# A nanobody on the helical face of a RelE/ParE toxin

A tryptophan marks this site, lying among aliphatic side chains on a largely helical surface with a histidine nearby and acidic residues at the rim. The target is a RelE/ParE family toxin from a type II toxin-antitoxin system of Rhodospirillales, and the binder is a nanobody. All structures and binding effects here are predictions, not measurements.

Target: MKRPLPLLITETAQNDLADIWAFIAEDNHDAASRLIHEIGERFDPLCQNPEMGPKRDGLSPGLRVCIHRNYAIYYRIIPSGLVILRVLHGARDNTAQFDPK

Starting nanobody: QVQLVESGGGLVQAGGSLRLSCAASGYTLDDLDIGWFRQAPGKEREGVAAMINGGRLLLYADSVKGRFTISRDKGKNTVYLQMDSLKPEDTATYYCAANEYRGGKLTYEQWGQGTQVTVSS

Co-folded model of the target and the binder:
């Protein structure tokens, strides 16, 4: 059994989550917190099996994605762990959020 | 059942600081998502800050980013909202709320009675 990778969440991803939370909380505080809780729970399977999310090298080298409802969790595997880079609505509409290398 | 008690509100001049406390009983903080919300007279309640997934996720509304900090003391089973650089528009009743989840489903929701924060110009 492999040990789960340490989880790292960037400030940008934290801001993404905060924006989602605040937008939904305007209408439904409970639904907002619930969604963010569920998204956060998706990080644990990713840390256990980091290669489960499909590659998106066309957006950025080494980038992978995991979908939860209408939200895409973008992440990268680095030597020190699994880094959550962005959490964005609509997986296919986010090409402008990354500069390809 | 989780019970929540807010404290630390008061009157402060603009530019000042306050620290709000939300003491939880009945459940440990590790089992709860805790949010701070505020409501000014005649306005809708709005989210201010939240501590989700046992503190792994700390979230802030744009209006308070860089000025407010959510934290916790697990030994006292208490969540704090440190409010710095206060502005008159921060004047509101502040509430903490807790959601307990089991298997990813909301099983319990509780709100405190609120604490008043008044920021004078």
């Amino acid at each position: 059994m492999k040990r789960p990778l340490p989880l790292l969440i960037t400030e940008t991803a934290q801001n993404d989550l905060a924006d989602i939370w605040a937008f939904i909380a305007e209408d439904n505080h409970d639904a907002a917190s619930r969604l963010i809780h569920e998204i956060g729970e998706r990080f644990d399977p990713l840390c256990q099996n980091p290669e489960m999310g499909p590659k998106r090298d066309g957006l950025s080298p080494g980038l992978r994605v995991c979908i939860h409802r209408n939200y895409a969790i973008y992440y990268r595997i680095i030597p020190s762990g699994l880094v959550i880079l962005r959490v964005l609505h609509g997986a296919r509409d986010n090409t402008a959020q990354f500069d390809p290398k | 059942q989780v019970q929540l008690v807010e404290s630390g509100g008061g009157l402060v001049q603009a530019g000042g600081s306050l620290r709000l406390s939300c003491a939880a009983s009945g459940y440990t903080l590790d089992d709860l998502d805790i949010g701070w919300f505020r409501q000014a007279p005649g306005k809708e309640r709005e989210g201010v800050a939240a501590m989700i997934n046992g503190g792994r996720l700390l979230l802030y509304a744009d209006s308070v980013k860089g000025r407010f900090t959510i934290s916790r003391d697990k030994g006292k089973n208490t969540v704090y909202l440190q409010m710095d650089s206060l502005k008159p528009e921060d004047t509101a009743t502040y509430y903490c709320a807790a959601n307990e989840y089991r298997g990813g489903k909301l099983t319990y929701e509780q709100w405190g009675q609120g604490t008043q924060v008044t920021v004078s110009s």

Numbering is sequential along each chain and follows no antibody scheme. Initially, the nanobody's framework Phe37 and CDR2 Ala50 and Leu59 pack against the target's Trp21, while all three CDRs reach the target's His37. Each design mutates the incumbent, the best nanobody so far, and is judged against it.

## CDR2 and its neighbours

Leu57Lys replaces a CDR2 leucine resting on the target's Leu17. The predicted verdict is strongly destabilizing for binding. No reliable pose emerges, probably because a charged amine is costly to bury against a hydrophobic surface.

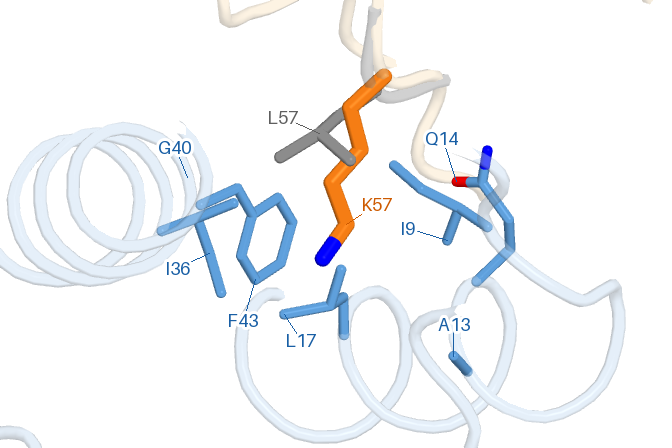
Leu57Lys laid onto the earlier pose near the target's Ile9, Leu17 and Phe43, with the old side chain gray, the new one orange and target residues blue. Here and below, any dashes link polar atoms that lie close in one sampled model; some don't hold up in repeat predictions, and the text doesn't count them.

Leu58Phe + Leu106Phe enlarges two marginal contacts, one from CDR2 to the target's Gln14 and one from CDR3 to its Asp30. The variant shows greatly reduced predicted binding and no dependable placement. Such light contacts do not explain the loss, and neither mutation can be singled out.

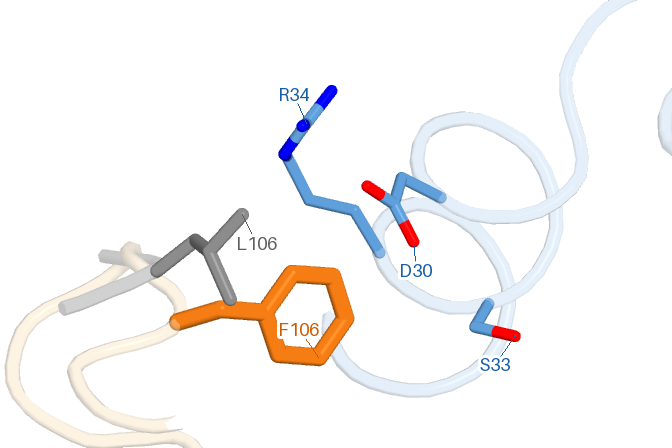
Leu106Phe beside the target's Asp30, Ser33 and Arg34.

Asp33Leu + Asn53Lys + Leu58Gln changes two hydrogen-bond partners of the target's His37, in CDR1 and CDR2, and the leucine grazing its Gln14. Following these mutations, predicted binding is reduced. Leu33 packs against the target's Ser33, Ile36 and His37, and Gln58 makes a backbone hydrogen bond to Gln14. Lys53 pairs with the target's Asp44, but the nanobody's Arg56 loses that same partner, so the new salt bridge may merely replace the old one while two bonds to His37 disappear.

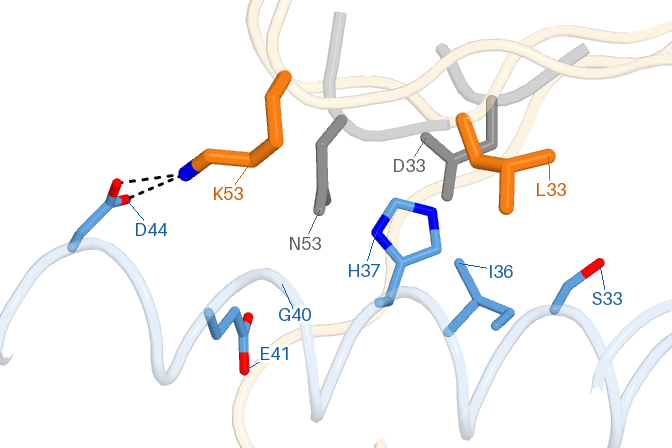
Asn53Lys and Asp33Leu with the target's Ser33, His37 and Asp44.

Arg56Pro removes a CDR2 arginine that lies on the target's Leu7, bonds to its Gly40 backbone and pairs with its Asp44. The mutation is predicted to be severely destabilizing, and the pose becomes uncertain. Proline likely lacks the reach to cover Leu7 and may also distort the loop.

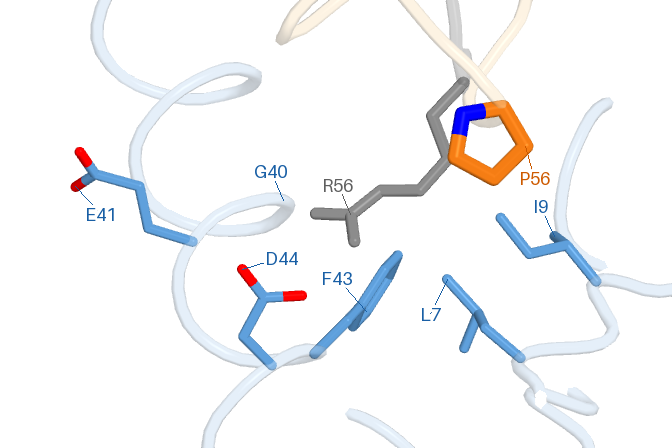
Arg56Pro near the target's Leu7, Gly40 and Asp44.

Ile52Leu + Leu57Ile swaps isomers at two CDR2 positions, the first touching the target's Ile36 and His37, the second its Leu17. This design shows weaker predicted binding. Ile57 extends its contacts to Ile36 and Phe43, but Leu52 leaves His37, and the nanobody's Asp33 and Asn53 each lose a contact there too. Loosening around the histidine may outweigh the gain.

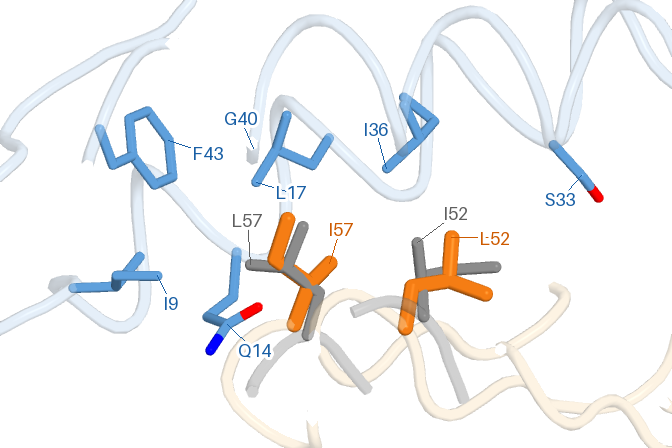
Leu57Ile and Ile52Leu among the target's Leu17, Ile36 and Phe43.

## Around His37 and Gly40

Asn53Tyr replaces the asparagine that hydrogen-bonds to the target's His37 and sits over its Gly40. With tyrosine there, predicted binding drops sharply and no convincing complex forms. A glycine lets a partner approach the helix closely, and the ring may not fit at that distance.

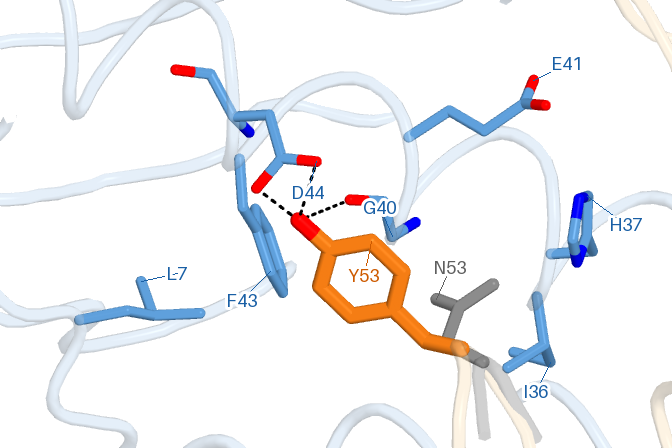
Asn53Tyr facing the target's His37, Gly40 and Phe43.

Asp33His alters the CDR1 residue that packs against and hydrogen-bonds to the target's His37. The computed effect on binding is destabilizing. His33 keeps both interactions, but the nanobody's Tyr101 leaves the target's Arg34, which Leu106 now touches, and Asn53 lifts off Gly40. The larger ring seems to unsettle its neighbours.

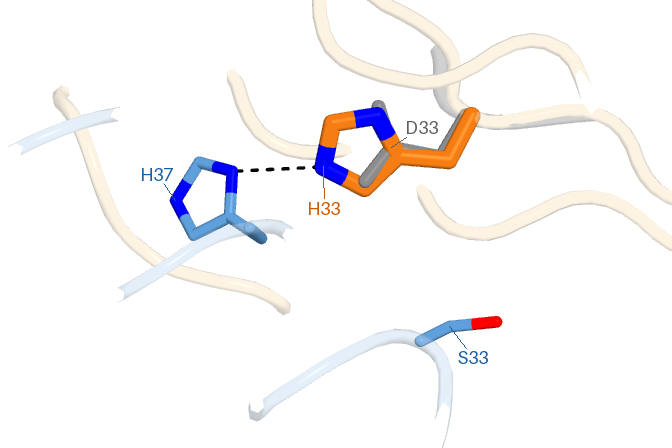
Asp33His beside the target's Ser33 and His37.

Asn53Leu puts a similarly sized nonpolar group in place of the amide touching the target's His37 and Gly40. The variant shows reduced binding in the model. Leu53 packs on Gly40 and Phe43 but cannot hydrogen-bond through its side chain, and the nanobody's Ile52 and Arg56 lose contacts to His37 and Gly40, respectively. The position apparently suits a compact amide.

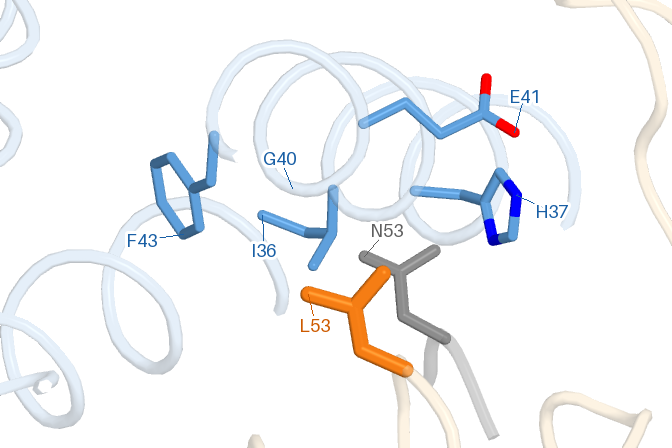
Asn53Leu against the target's Gly40 and Phe43, near His37.

## The polar rim

Arg56Glu + Leu58Tyr + Tyr101Asp changes the partner of the target's Asp44, the light contact with its Gln14, and a CDR3 tyrosine lying on its Arg34 and His37. Afterwards, predicted binding is far weaker, with no trustworthy pose. Placing a carboxylate near Asp44 and removing the aromatic ring are both plausible causes.

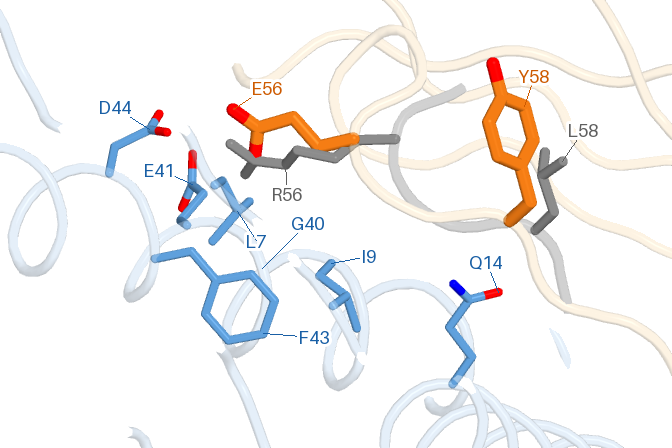
Arg56Glu and Leu58Tyr with the target's Leu7, Gln14 and Asp44.

Arg56His + Glu109Asn shortens the arginine spanning the target's Leu7 and Asp44 and neutralizes a CDR3 glutamate near its Asp30. The pair is predicted to destabilize binding heavily, leaving the placement unresolved. Any relief of repulsion is not enough, perhaps because histidine neither reaches Asp44 nor covers Leu7 well.

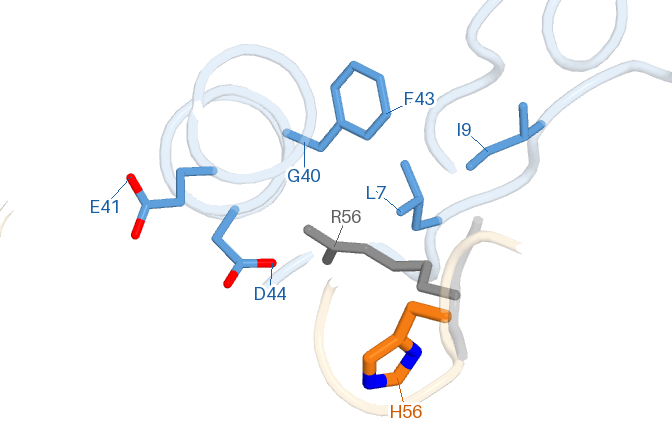
Arg56His near the target's Leu7, Phe43 and Asp44.

Asp33Asn + Asn99Leu + Glu109Thr alters a partner of the target's His37, a CDR3 asparagine brushing its Asp30 and Ser33, and the glutamate near Asp30. This variant shows much poorer predicted binding and no settled pose. Leucine may be out of place in that polar patch, though the three effects cannot be separated.

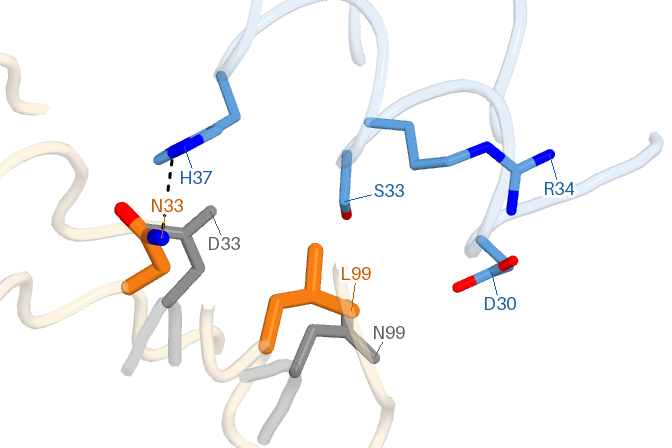
Asp33Asn and Asn99Leu with the target's Asp30, Ser33 and His37.

## The Trp21 patch

Leu59Ile reshapes the CDR2 leucine nestled among the target's Leu17, Ala18, Trp21 and Ile36. Following this conservative mutation, predicted binding is greatly reduced and the pose is unreliable. Moving the branch toward the backbone probably spoils a close fit.

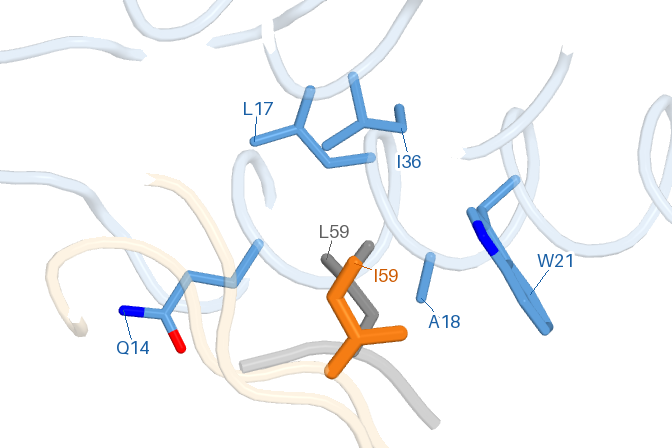
Leu59Ile among the target's Leu17, Ala18, Trp21 and Ile36.

Leu59Phe offers those same target residues a larger side chain. It is strongly destabilizing in the prediction, again without a credible complex. Since both substitutes are hydrophobic, the patch appears to select for leucine's shape.

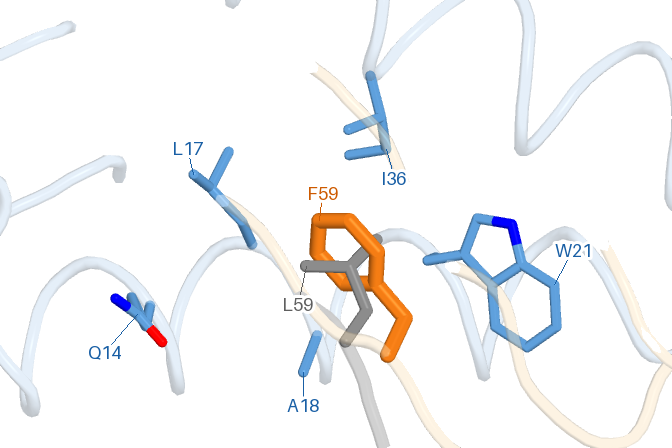
Leu59Phe beside the target's Leu17, Trp21 and Ile36.

Ile52Leu + Asn53Ser + Leu59Ile changes CDR2 contacts to the target's Ile36, His37, Gly40 and Trp21 patch together. The design shows far lower predicted binding, with no well-defined pose. Leu59Ile does this by itself, so we learn little about the other two.

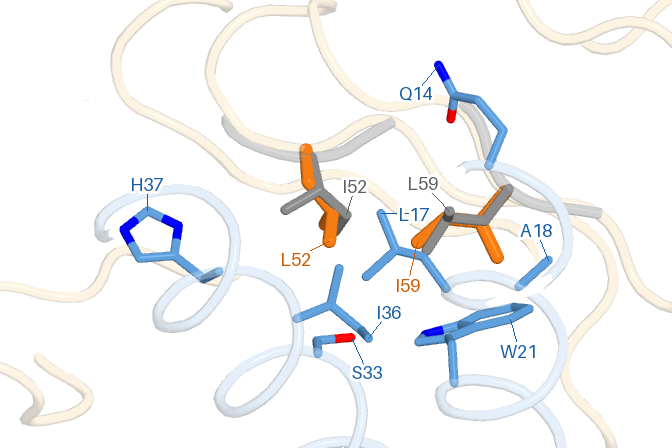
Leu59Ile and Ile52Leu laid onto the earlier pose near the target's Trp21, Ile36 and His37.

## From Leu7 across to Asp30

Arg56Gln substitutes a neutral amide for the arginine touching the target's Leu7, Gly40 and Asp44. With this mutation, modelled binding falls steeply and the nanobody cannot be placed with confidence. Glutamine may offer too little of either positive charge for Asp44 or nonpolar surface for Leu7.

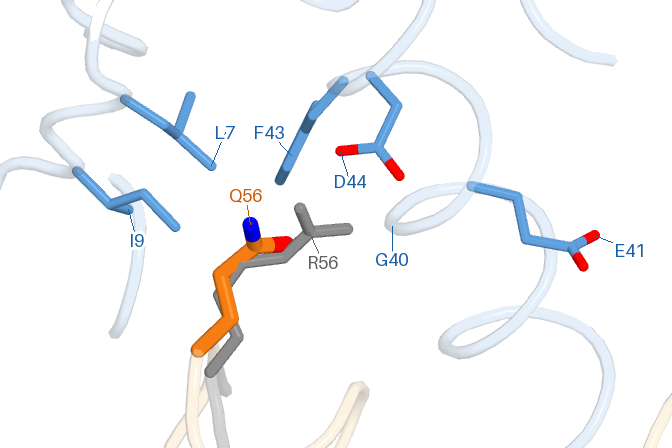
Arg56Gln near the target's Leu7, Gly40 and Asp44.

Ile52Phe enlarges the CDR2 residue lying on the target's Ile36 and His37. The predicted verdict is stabilizing for binding, and this design becomes the incumbent. Phe52 keeps both contacts and adds the target's Ser33, while the nanobody's Leu57 gains Ile9 and Phe43. Broader coverage of the helix probably outweighs Asn53's lost hydrogen bond to the His37 side chain.

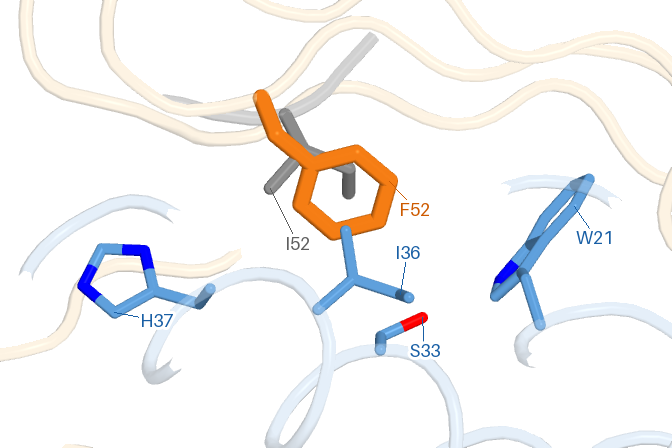
Ile52Phe against the target's Ser33, Ile36 and His37.

Ile34Val + Arg56Leu + Leu106Phe changes the arginine bridging the target's Leu7 and Asp44, plus CDR1 and CDR3 residues that have no steady contact in the incumbent. The variant shows essentially unchanged predicted binding, and the incumbent stays. Leu56 packs on the target's Leu7 and Ile9, and Phe106 on its Asp30, Ser33 and Arg34, while Leu57 loses Ile9 and Phe43. New packing may offset the missing salt bridge, which is evidently dispensable in this combination.

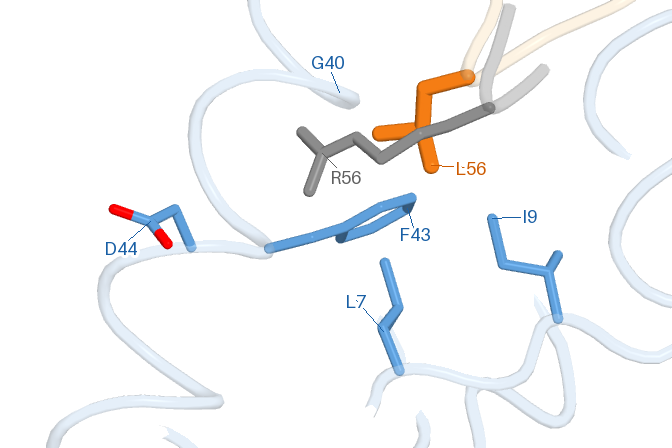
Arg56Leu beside the target's Leu7, Ile9 and Asp44.

Leu57Ile + Glu109Arg changes the leucine now touching the target's Ile9, Leu17 and Phe43, and reverses the charge near its Asp30. Following these mutations, predicted binding is enhanced, and both carry into a new incumbent. Ile57 trades Ile9 for Ile36, Arg109 forms a salt bridge with Asp30, and the nanobody's Asn53 takes over from Arg56 in bonding to the Gly40 backbone. Either the packing or the charge could be responsible.

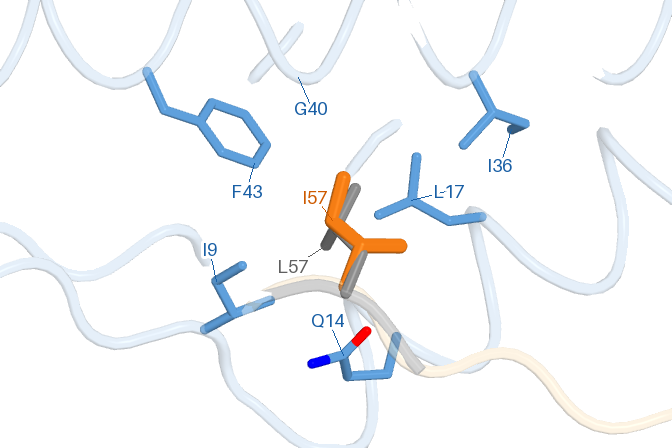
Leu57Ile among the target's Leu17, Ile36 and Phe43.

Asp33Asn + Arg102Val + Arg109Asp changes a hydrogen-bond partner of the target's His37, a CDR3 arginine without steady contacts, and the new partner of Asp30. The combination is predicted to stabilize binding and becomes the incumbent. Asn33 keeps its bond to His37, Val102 makes no steady contact, and the nanobody's Asn99 gains a hydrogen bond to the target's Ser33. Asp109 puts like charges together again, so the contacts explain the gain poorly and the Asp30 salt bridge looks unnecessary.

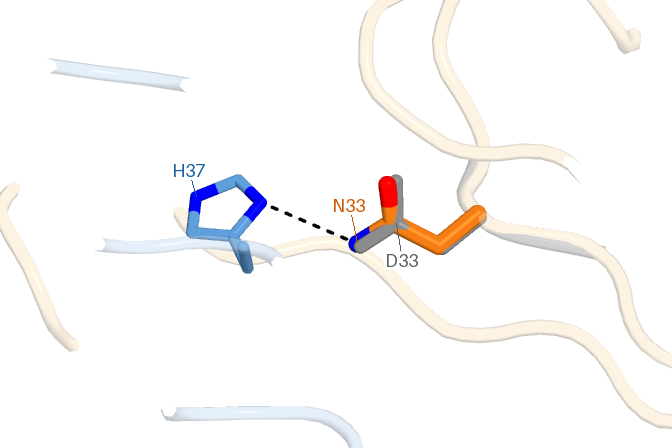
Asp33Asn beside the target's His37.

## The interface as a whole

This incumbent is the best design overall, differing from the start by Asp33Asn + Ile52Phe + Leu57Ile + Arg102Val + Glu109Asp. Its interface is modelled with confidence, and its predicted binding is far better than the starting nanobody's.

Final nanobody: QVQLVESGGGLVQAGGSLRLSCAASGYTLDDLNIGWFRQAPGKEREGVAAMFNGGRILLYADSVKGRFTISRDKGKNTVYLQMDSLKPEDTATYYCAANEYVGGKLTYDQWGQGTQVTVSS

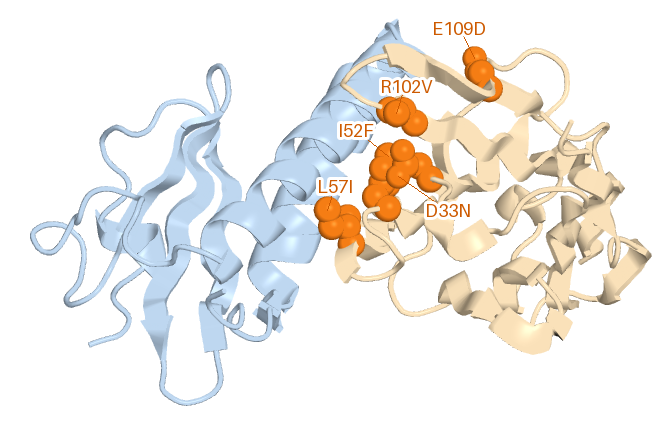
The final complex, with the target pale blue, the nanobody pale orange and side chains that differ from the start as orange spheres.

The predictions favor a closely fitted hydrophobic core built on CDR2. The nanobody's position 59 wants leucine against the target's Trp21, with Phe37 and Ala50 alongside. Position 57 suits leucine or isoleucine over Leu17. Position 52 prefers phenylalanine across Ser33, Ile36 and His37, the only gain traced to a single mutation.

Around that core, the models favor a small hydrogen-bonding residue at nanobody position 33 for the target's His37, and asparagine at 53 over Gly40. The best design also retains Tyr101 against the target's Arg34 and His37. Position 56 favors arginine spanning Leu7 and Asp44, although leucine is tolerated in one combination, while charge at 109 shows no consistent preference.

The predictions argue against lysine at nanobody position 57, isoleucine or phenylalanine at 59, tyrosine or leucine at 53, histidine at 33, and proline or shorter polar side chains at 56.